Client: Which surface of the target, a DUF1027 domain-containing protein from Clostridium sp., does this 88-residue minibinder cover?

Target: MKDIIVLNDKKYKIIDNYGNCIKIEEIESFLTSYFDIYDYICGDYAYDRLRLKGFCDKENKNLNKINDIKGYEKYISDLCSYKCKHFLLKKEKTK

Starting binder: SLDELGKELTKDLMKAVDSKKLEKDKDKVVSSFVKRKGLGVSKKDIKGIAKGIAKMVKKYDVTEESEVKELVMHQAAPVFHSVLKANQ

Modelled complex:
């Protein structure tokens, strides 16, 4: 586990960082309390702006058809070109 | 706020989702919302938001408001954030 970053006083493990696109200050400006329910934060730049998407582990009560972490790569492929810059962060604390 | 704009657009989109007319109405729903809220969102960005959301609604058979909100927060909220920041 090489890389841990802190966003809004919470620790995240860097799972993916394709294109080395993680910019902490930029992520923090978008990371509202809306994202607190997710186990993962995904970001991409498919349209030249940072977009954030939450993902959940199977046991998360907020799990749905489009936020299961098992579908993360398919979701990115569907909304982001294969080579677009993107990242995946895992919250270090459960819940 | 950004979260409230996301919630409101989600409700407008849900009407089209529930009636199974989103693909036909997507641009109109987003454009009408942007105009009603006085947001200076470009036509390019309106089309990008509408296309991206409608694509995923179809591909994932999205039917629930919570799922539409996740698409809105992913694809529309960054555009709204940019416009609000520029307008101060």
């Amino acid at each position: 586990m090489k890389d841990i970053i802190v966003l809004n006083d919470k620790k995240y493990k860097i799972i993916d960082n394709y294109g080395n696109c993680i910019k902490i200050e930029e992520i923090e400006s978008f990371l509202t309390s809306y994202f607190d329910i997710y186990d993962y934060i995904c970001g991409d730049y498919a349209y030249d702006r940072l977009r954030l998407k939450g993902f959940c582990d199977k046991e998360n009560k907020n799990l749905n058809k489009i936020n299961d972490i098992k579908g993360y790569e398919k979701y990115i492929s569907d909304l982001c070109s294969y080579k677009c810059k993107h990242f995946l962060l895992k919250k270090e604390k459960t819940k | 706020s950004l979260d409230e704009l996301g919630k409101e657009l989600t409700k407008d989109l849900m009407k089209a989702v529930d009636s199974k007319k989103l693909e036909k109405d997507k641009d109109k729903v987003v454009s009408s919302f942007v105009k009603r809220k006085g947001l200076g969102v470009s036509k390019k960005d309106i089309k990008g938001i509408a296309k991206g959301i409608a694509k995923m609604v179809k591909k994932y058979d999205v039917t629930e408001e919570s799922e539409v909100k996740e698409l809105v927060m992913h694809q529309a909220a960054p555009v709204f954030h940019s416009v609000l920041k520029a307008n101060q």

Consultant: Mainly through helices 3 and 4, it covers the target's aromatic F30 and Y34, the stretch from R49 to K53, the loop around I66, and the helix bearing Y75, D78 and L79. All structures and binding outcomes here are computed, not measured. Mutations are always in the binder, and the residues they contact are the target's.

Client: Y60, in helix 3, rests on target I66 and hydrogen-bonds to D78, while V79 grazes R49. Is the predicted effect of Y60P with V79L positive, negative or null?

Consultant: Negative. Neither new residue holds a steady contact. Proline removes the aromatic ring and may distort the helix, though V79L could contribute.

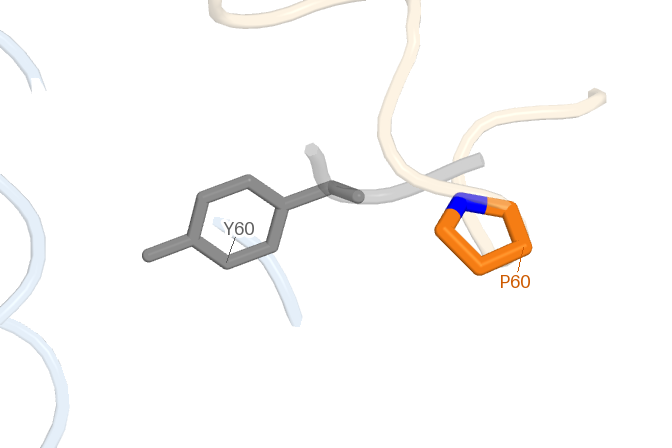
Y60P, with the old binder overlaid on the new pose, shows the old side chain in gray and the new in orange, with no target residue (blue elsewhere) near enough to draw. Dashes in these pictures mark polar contacts in a single prediction; the text goes by what most predictions agree on, which may be fewer bonds.

Client: M56 lies against target Y75, D78 and L79, and V62 brushes K65 and I66. Should M56F with V62A improve binding, or be a liability?

Consultant: Neither; it's predicted to be neutral. F56 loses the packing and A62 stays marginal. New contacts between binder helix 1 and target T32 and Y34 may compensate.

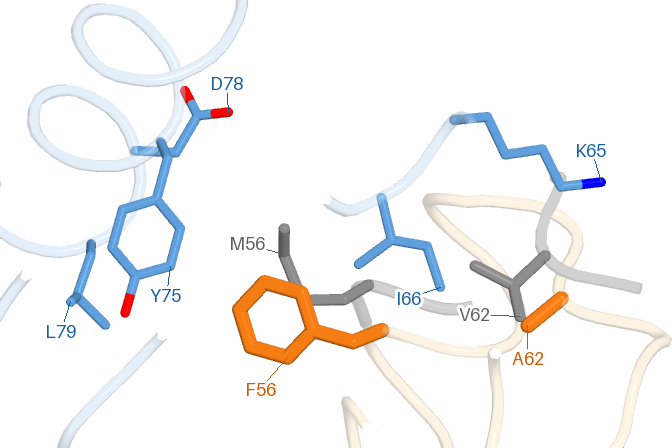
M56F and V62A with target K65, I66, Y75, D78 and L79.

Client: D61's backbone hydrogen-bonds to target K65. H74, in helix 4, bonds to D44 and Y75 and lies along R51 to K53. Please tell me whether D61E with H74E tends to improve or spoil binding.

Consultant: In the model, it seems to do neither. E61 keeps the backbone bond, and E74 forms a salt bridge with K53, perhaps offsetting the lost histidine contacts.

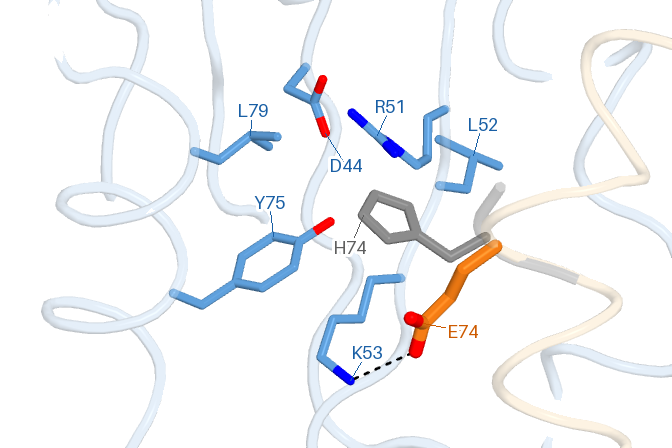
H74E with target D44, R51, L52, K53 and Y75.

Client: M73, in helix 4, touches target Y34. What's M73W likely to do to binding?

Consultant: Likely diminish it. Tryptophan reaches F30, Y34 and F35, but binder T63 and E67 lose hydrogen bonds to target K65. The bulky ring may shift the binder at the expense of contacts elsewhere.

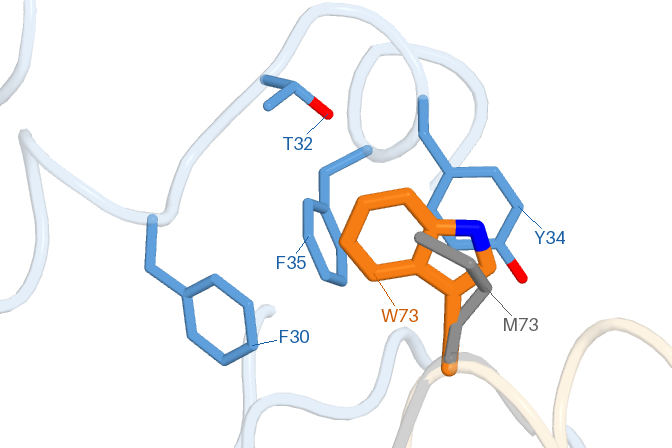
M73W with target F30, Y34 and F35.

Client: E70, in helix 4, hydrogen-bonds to target Y38, N64 and N67 and pairs with K53. Would E70S bind better or worse than the parent, the best design so far?

Consultant: Better, by prediction, so it becomes the parent. Serine hydrogen-bonds to K53 and touches I66, while binder D3 engages target T32, S33 and Y34. A small side chain may let the binder settle more comfortably.

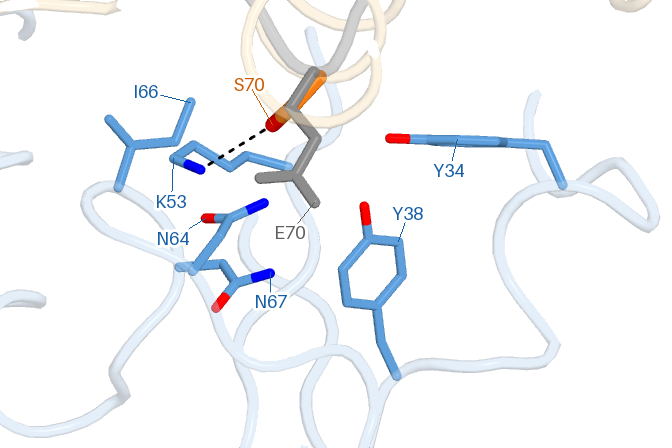
E70S with target Y38, K53, N64, I66 and N67.

Client: D3, in helix 1, now hydrogen-bonds to target T32, S33 and Y34's backbone; Y60 meets I66 and D78. Is D3E with Y60L worth synthesizing for tighter binding?

Consultant: No, it's predicted to bind worse. E3 loses the bonds to T32 and Y34, and L60 keeps I66 but cannot bond to D78. Either loss could matter.

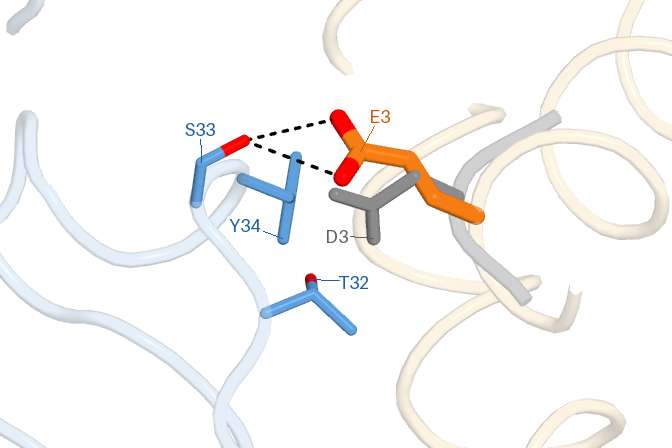
D3E with target T32, S33 and Y34.

Client: In helix 4, K69 leans on target Y34, and Q75 now only skims R51 and L79. Is the effect of K69Q with Q75L positive, negative or null?

Consultant: Positive in the prediction, and both carry forward. Q69 retains Y34, L75 packs against L79, and binder L71 regains target Y75. Matching leucine with leucine plausibly helps, though neither mutation is tested alone.

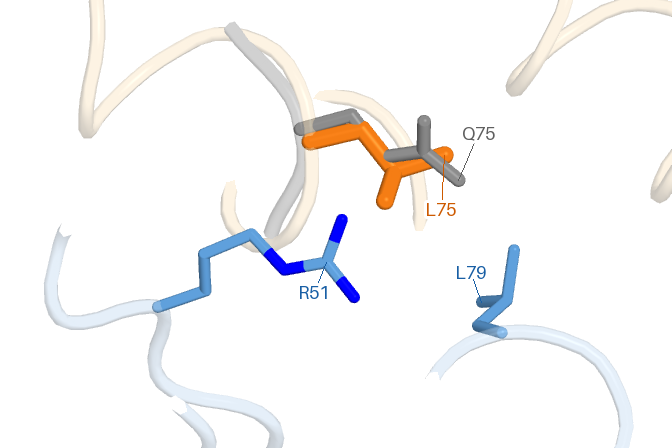
Q75L with target R51 and L79.

Client: V30, in helix 2, has no lasting target contact, and S66 hydrogen-bonds to N64. Does V30I with S66D improve binding, or is it a liability?

Consultant: Neither; computed binding is similar, so the parent stays. I30 remains off the interface, and aspartate preserves the N64 bond, apparently doing serine's job.

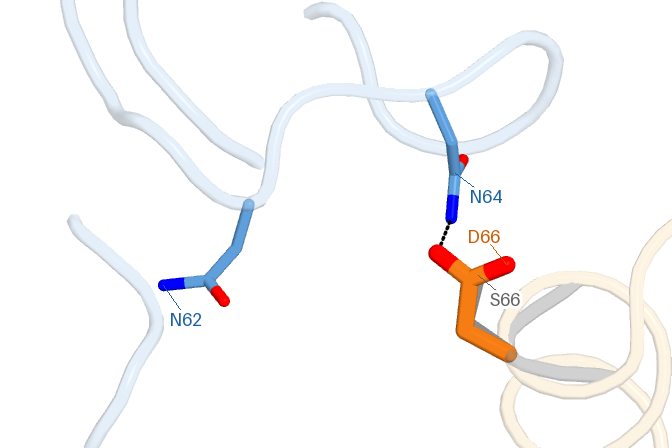
S66D with target N62 and N64.

Client: Y60 contacts target I66, Y75 and D78, while S70 meets K53 and I66. Could you say whether Y60R with S70F tends to improve or spoil binding?

Consultant: It's predicted to spoil it severely. R60 keeps only I66, and F70 presses against K53, I66 and N67. Binder K55 and M56 also lose contacts with target D78. Crowding at 70 and removal of the tyrosine may both contribute.

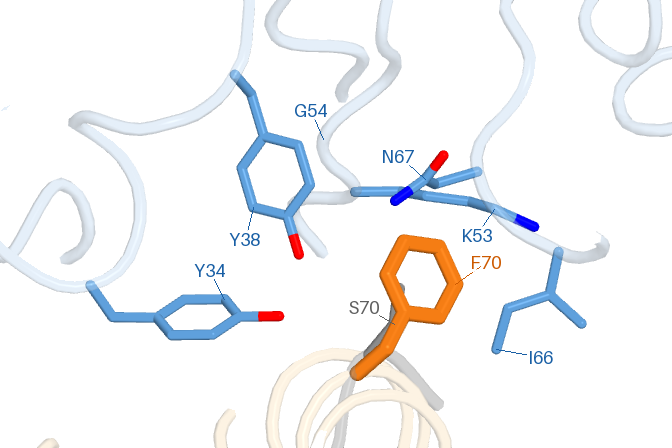
S70F with target K53, I66 and N67.

Client: D3 holds target T32 through Y34, and S82, in helix 4, hardly reaches R49. What's D3E with S82V likely to do?

Consultant: Diminish binding, the model suggests. E3 lets go of T32, and V82 adds no firm contact. Glutamate keeps the charge but may be too long for this site.

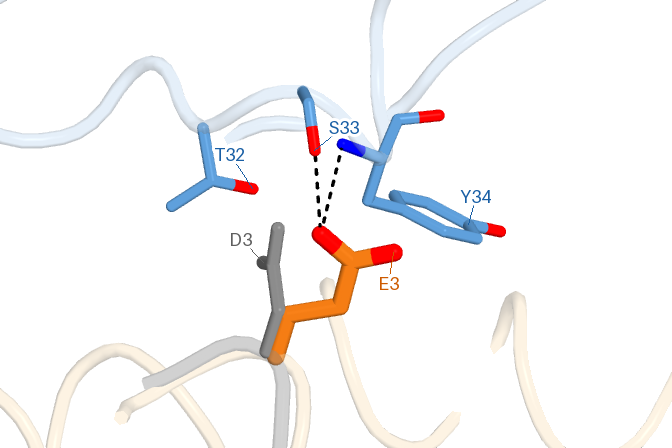
D3E beside target T32, S33 and Y34.

Client: Given helix 4's bond from S66 to target N64, would S66D alone bind better or worse than the parent?

Consultant: Neither; it's expected to be about the same. The bond persists, suggesting that either short polar side chain serves.

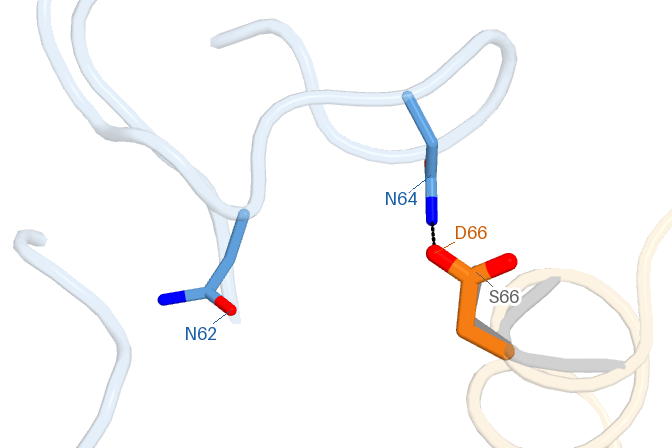
S66D beside target N62 and N64.

Client: E67, in helix 4, lies against target N64, K65 and I66, holding K65 by a salt bridge and a bond to its backbone. Is E67N worth making for tighter binding?

Consultant: No, predicted binding is worse. Asparagine hydrogen-bonds to N64 but releases K65, as does binder T63. The longer, charged glutamate probably secures this target loop.

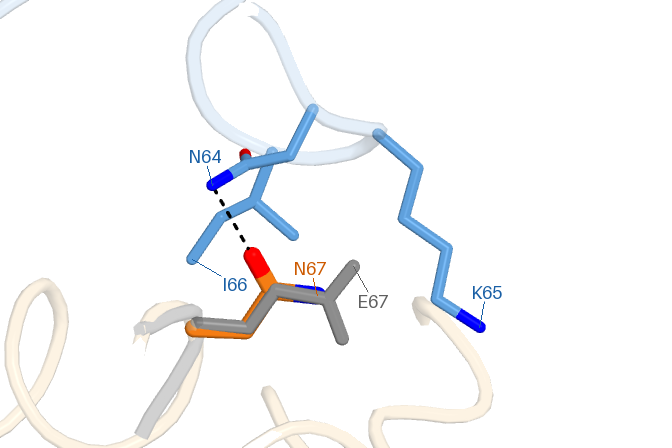
E67N with target N64, K65 and I66.

Client: D3 bonds to target T32 through Y34, and L75 sits against L79. Is D3M with L75I positive, negative or null for affinity?

Consultant: Negative, as modelled. M3 touches Y34 but loses all the hydrogen bonds, while I75 still meets L79. That points toward position 3, without clearing isoleucine.

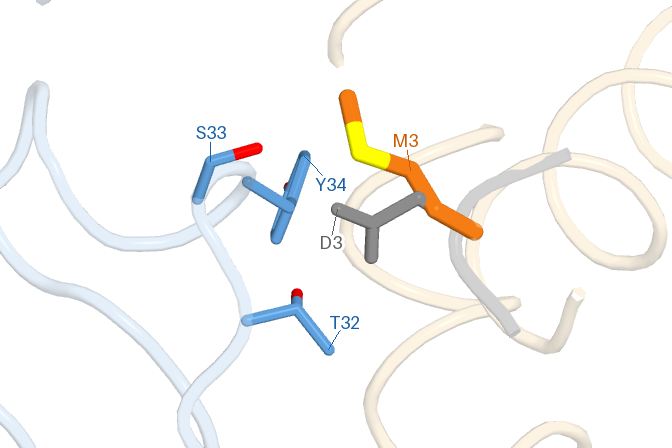
D3M with target T32, S33 and Y34.

Client: Starting from those same contacts, does D3E with L75K improve binding, or is it a liability?

Consultant: It's a large predicted liability. E3 loses T32, and K75 trades L79 packing for a position near R51, where like charges probably repel. Binder helix 3 also loses contacts with target D78.

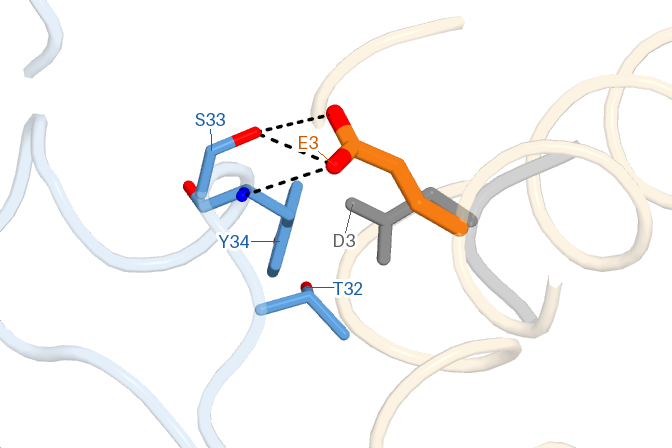
D3E near target T32, S33 and Y34.

Client: K55, in helix 3, hydrogen-bonds to target D78's backbone, and D3 holds T32 through Y34. Please say whether D3E with K55N tends to improve or spoil binding.

Consultant: It tends to spoil it in the model. E3 again loses T32, and asparagine seems too short to reach D78. Their shares cannot be separated.

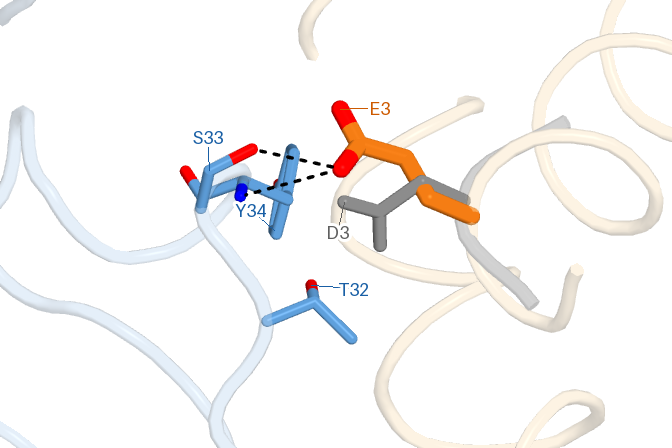
D3E alongside target T32, S33 and Y34.

Client: In helix 4, H81 rests on target F30 and S82 grazes R49. What's H81F with S82E likely to do?

Consultant: Likely nothing to predicted binding. F81 covers S29 and F30, and E82 forms a salt bridge with R49. These contacts look suitable and don't explain the lack of gain.

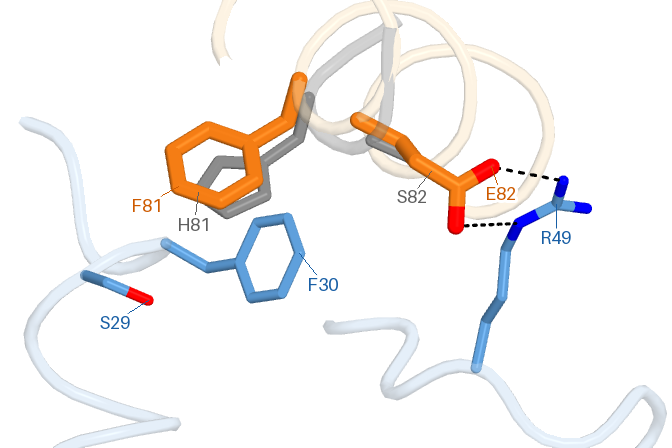
H81F and S82E with target S29, F30 and R49.

Client: In helix 3, D45 forms a salt bridge with target R49, and K55 bonds to D78's backbone. Would D45N with K55R bind better or worse than the parent?

Consultant: About the same, by prediction. Arginine preserves the backbone bond, while N45 scarcely meets R49, so that salt bridge may be dispensable.

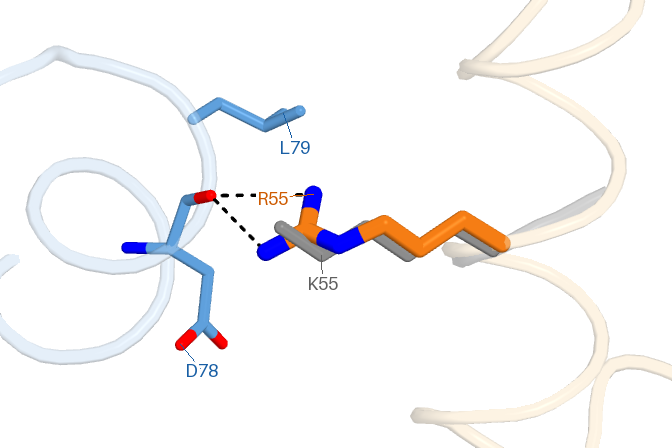
K55R with target D78 and L79.

Client: L2, in helix 1, touches target T32, and L75 touches L79. Is L2A with L75K worth synthesizing for tighter binding?

Consultant: No, it's expected to bind worse. A2 loses T32, and K75 again sits near positive R51. Lost packing and charge repulsion are both plausible causes.

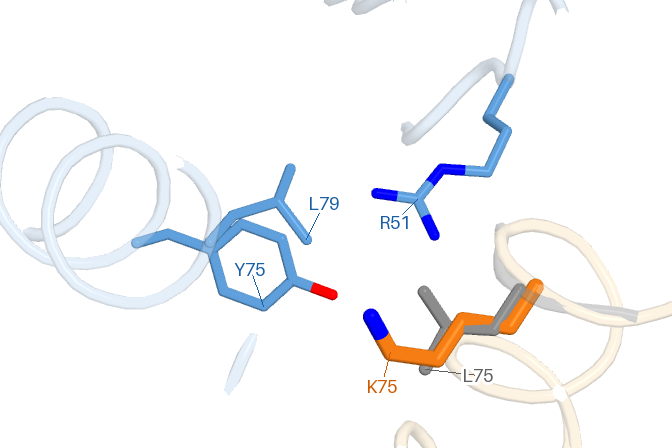
L75K with target R51, Y75 and L79.

Client: K7, in helix 1, makes no stable target contact, and V79, in helix 4, brushes R49. Is the effect of K7E with V79I positive, negative or null?

Consultant: Positive, as computed, and both are kept. Neither holds the target steadily, so direct contacts don't explain it. Binder A77, P78 and F80 gain packing against target R51, R49 and F30 respectively, perhaps because helix 4 settles differently.

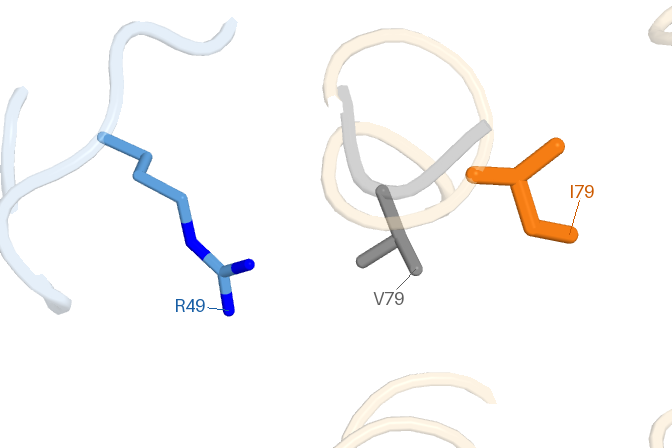
V79I with target R49.

Client: Which design is best overall?

Consultant: The one carrying K7E, K69Q, E70S, Q75L and V79I. It's predicted to bind far better than the start, with a confidently modelled interface.

Final binder: SLDELGEELTKDLMKAVDSKKLEKDKDKVVSSFVKRKGLGVSKKDIKGIAKGIAKMVKKYDVTEESEVQSLVMHLAAPIFHSVLKANQ

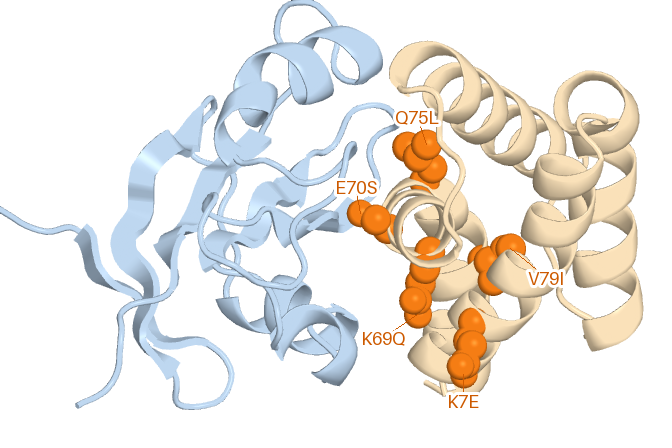
The final complex, with the target pale blue, the binder pale orange and side chains that differ from the start as orange spheres.

Client: What does this target want from a binder?

Consultant: Along binder helix 4, the predictions favor glutamate at 67 for target K65, a small polar residue at 70 near target K53, and leucine at 75 against target L79. Single mutations support the first two; the leucine's case rests on paired changes. Binder H74 spans the target's strand residues, though glutamate appears tolerated there.

Elsewhere, they favor a short aspartate at 3 for target T32 through Y34, tyrosine at 60 against target I66 and Y75, and a long basic side chain at 55 reaching target D78's backbone, all inferred from paired mutations. Binder E7 and I79 are favored together, for unclear reasons.

They argue against tryptophan at 73, lysine at 75 beside target R51, and probably a bulky ring at 70. Extra contacts alone are a poor guide, since a larger side chain can touch more of this target while predicted binding falls.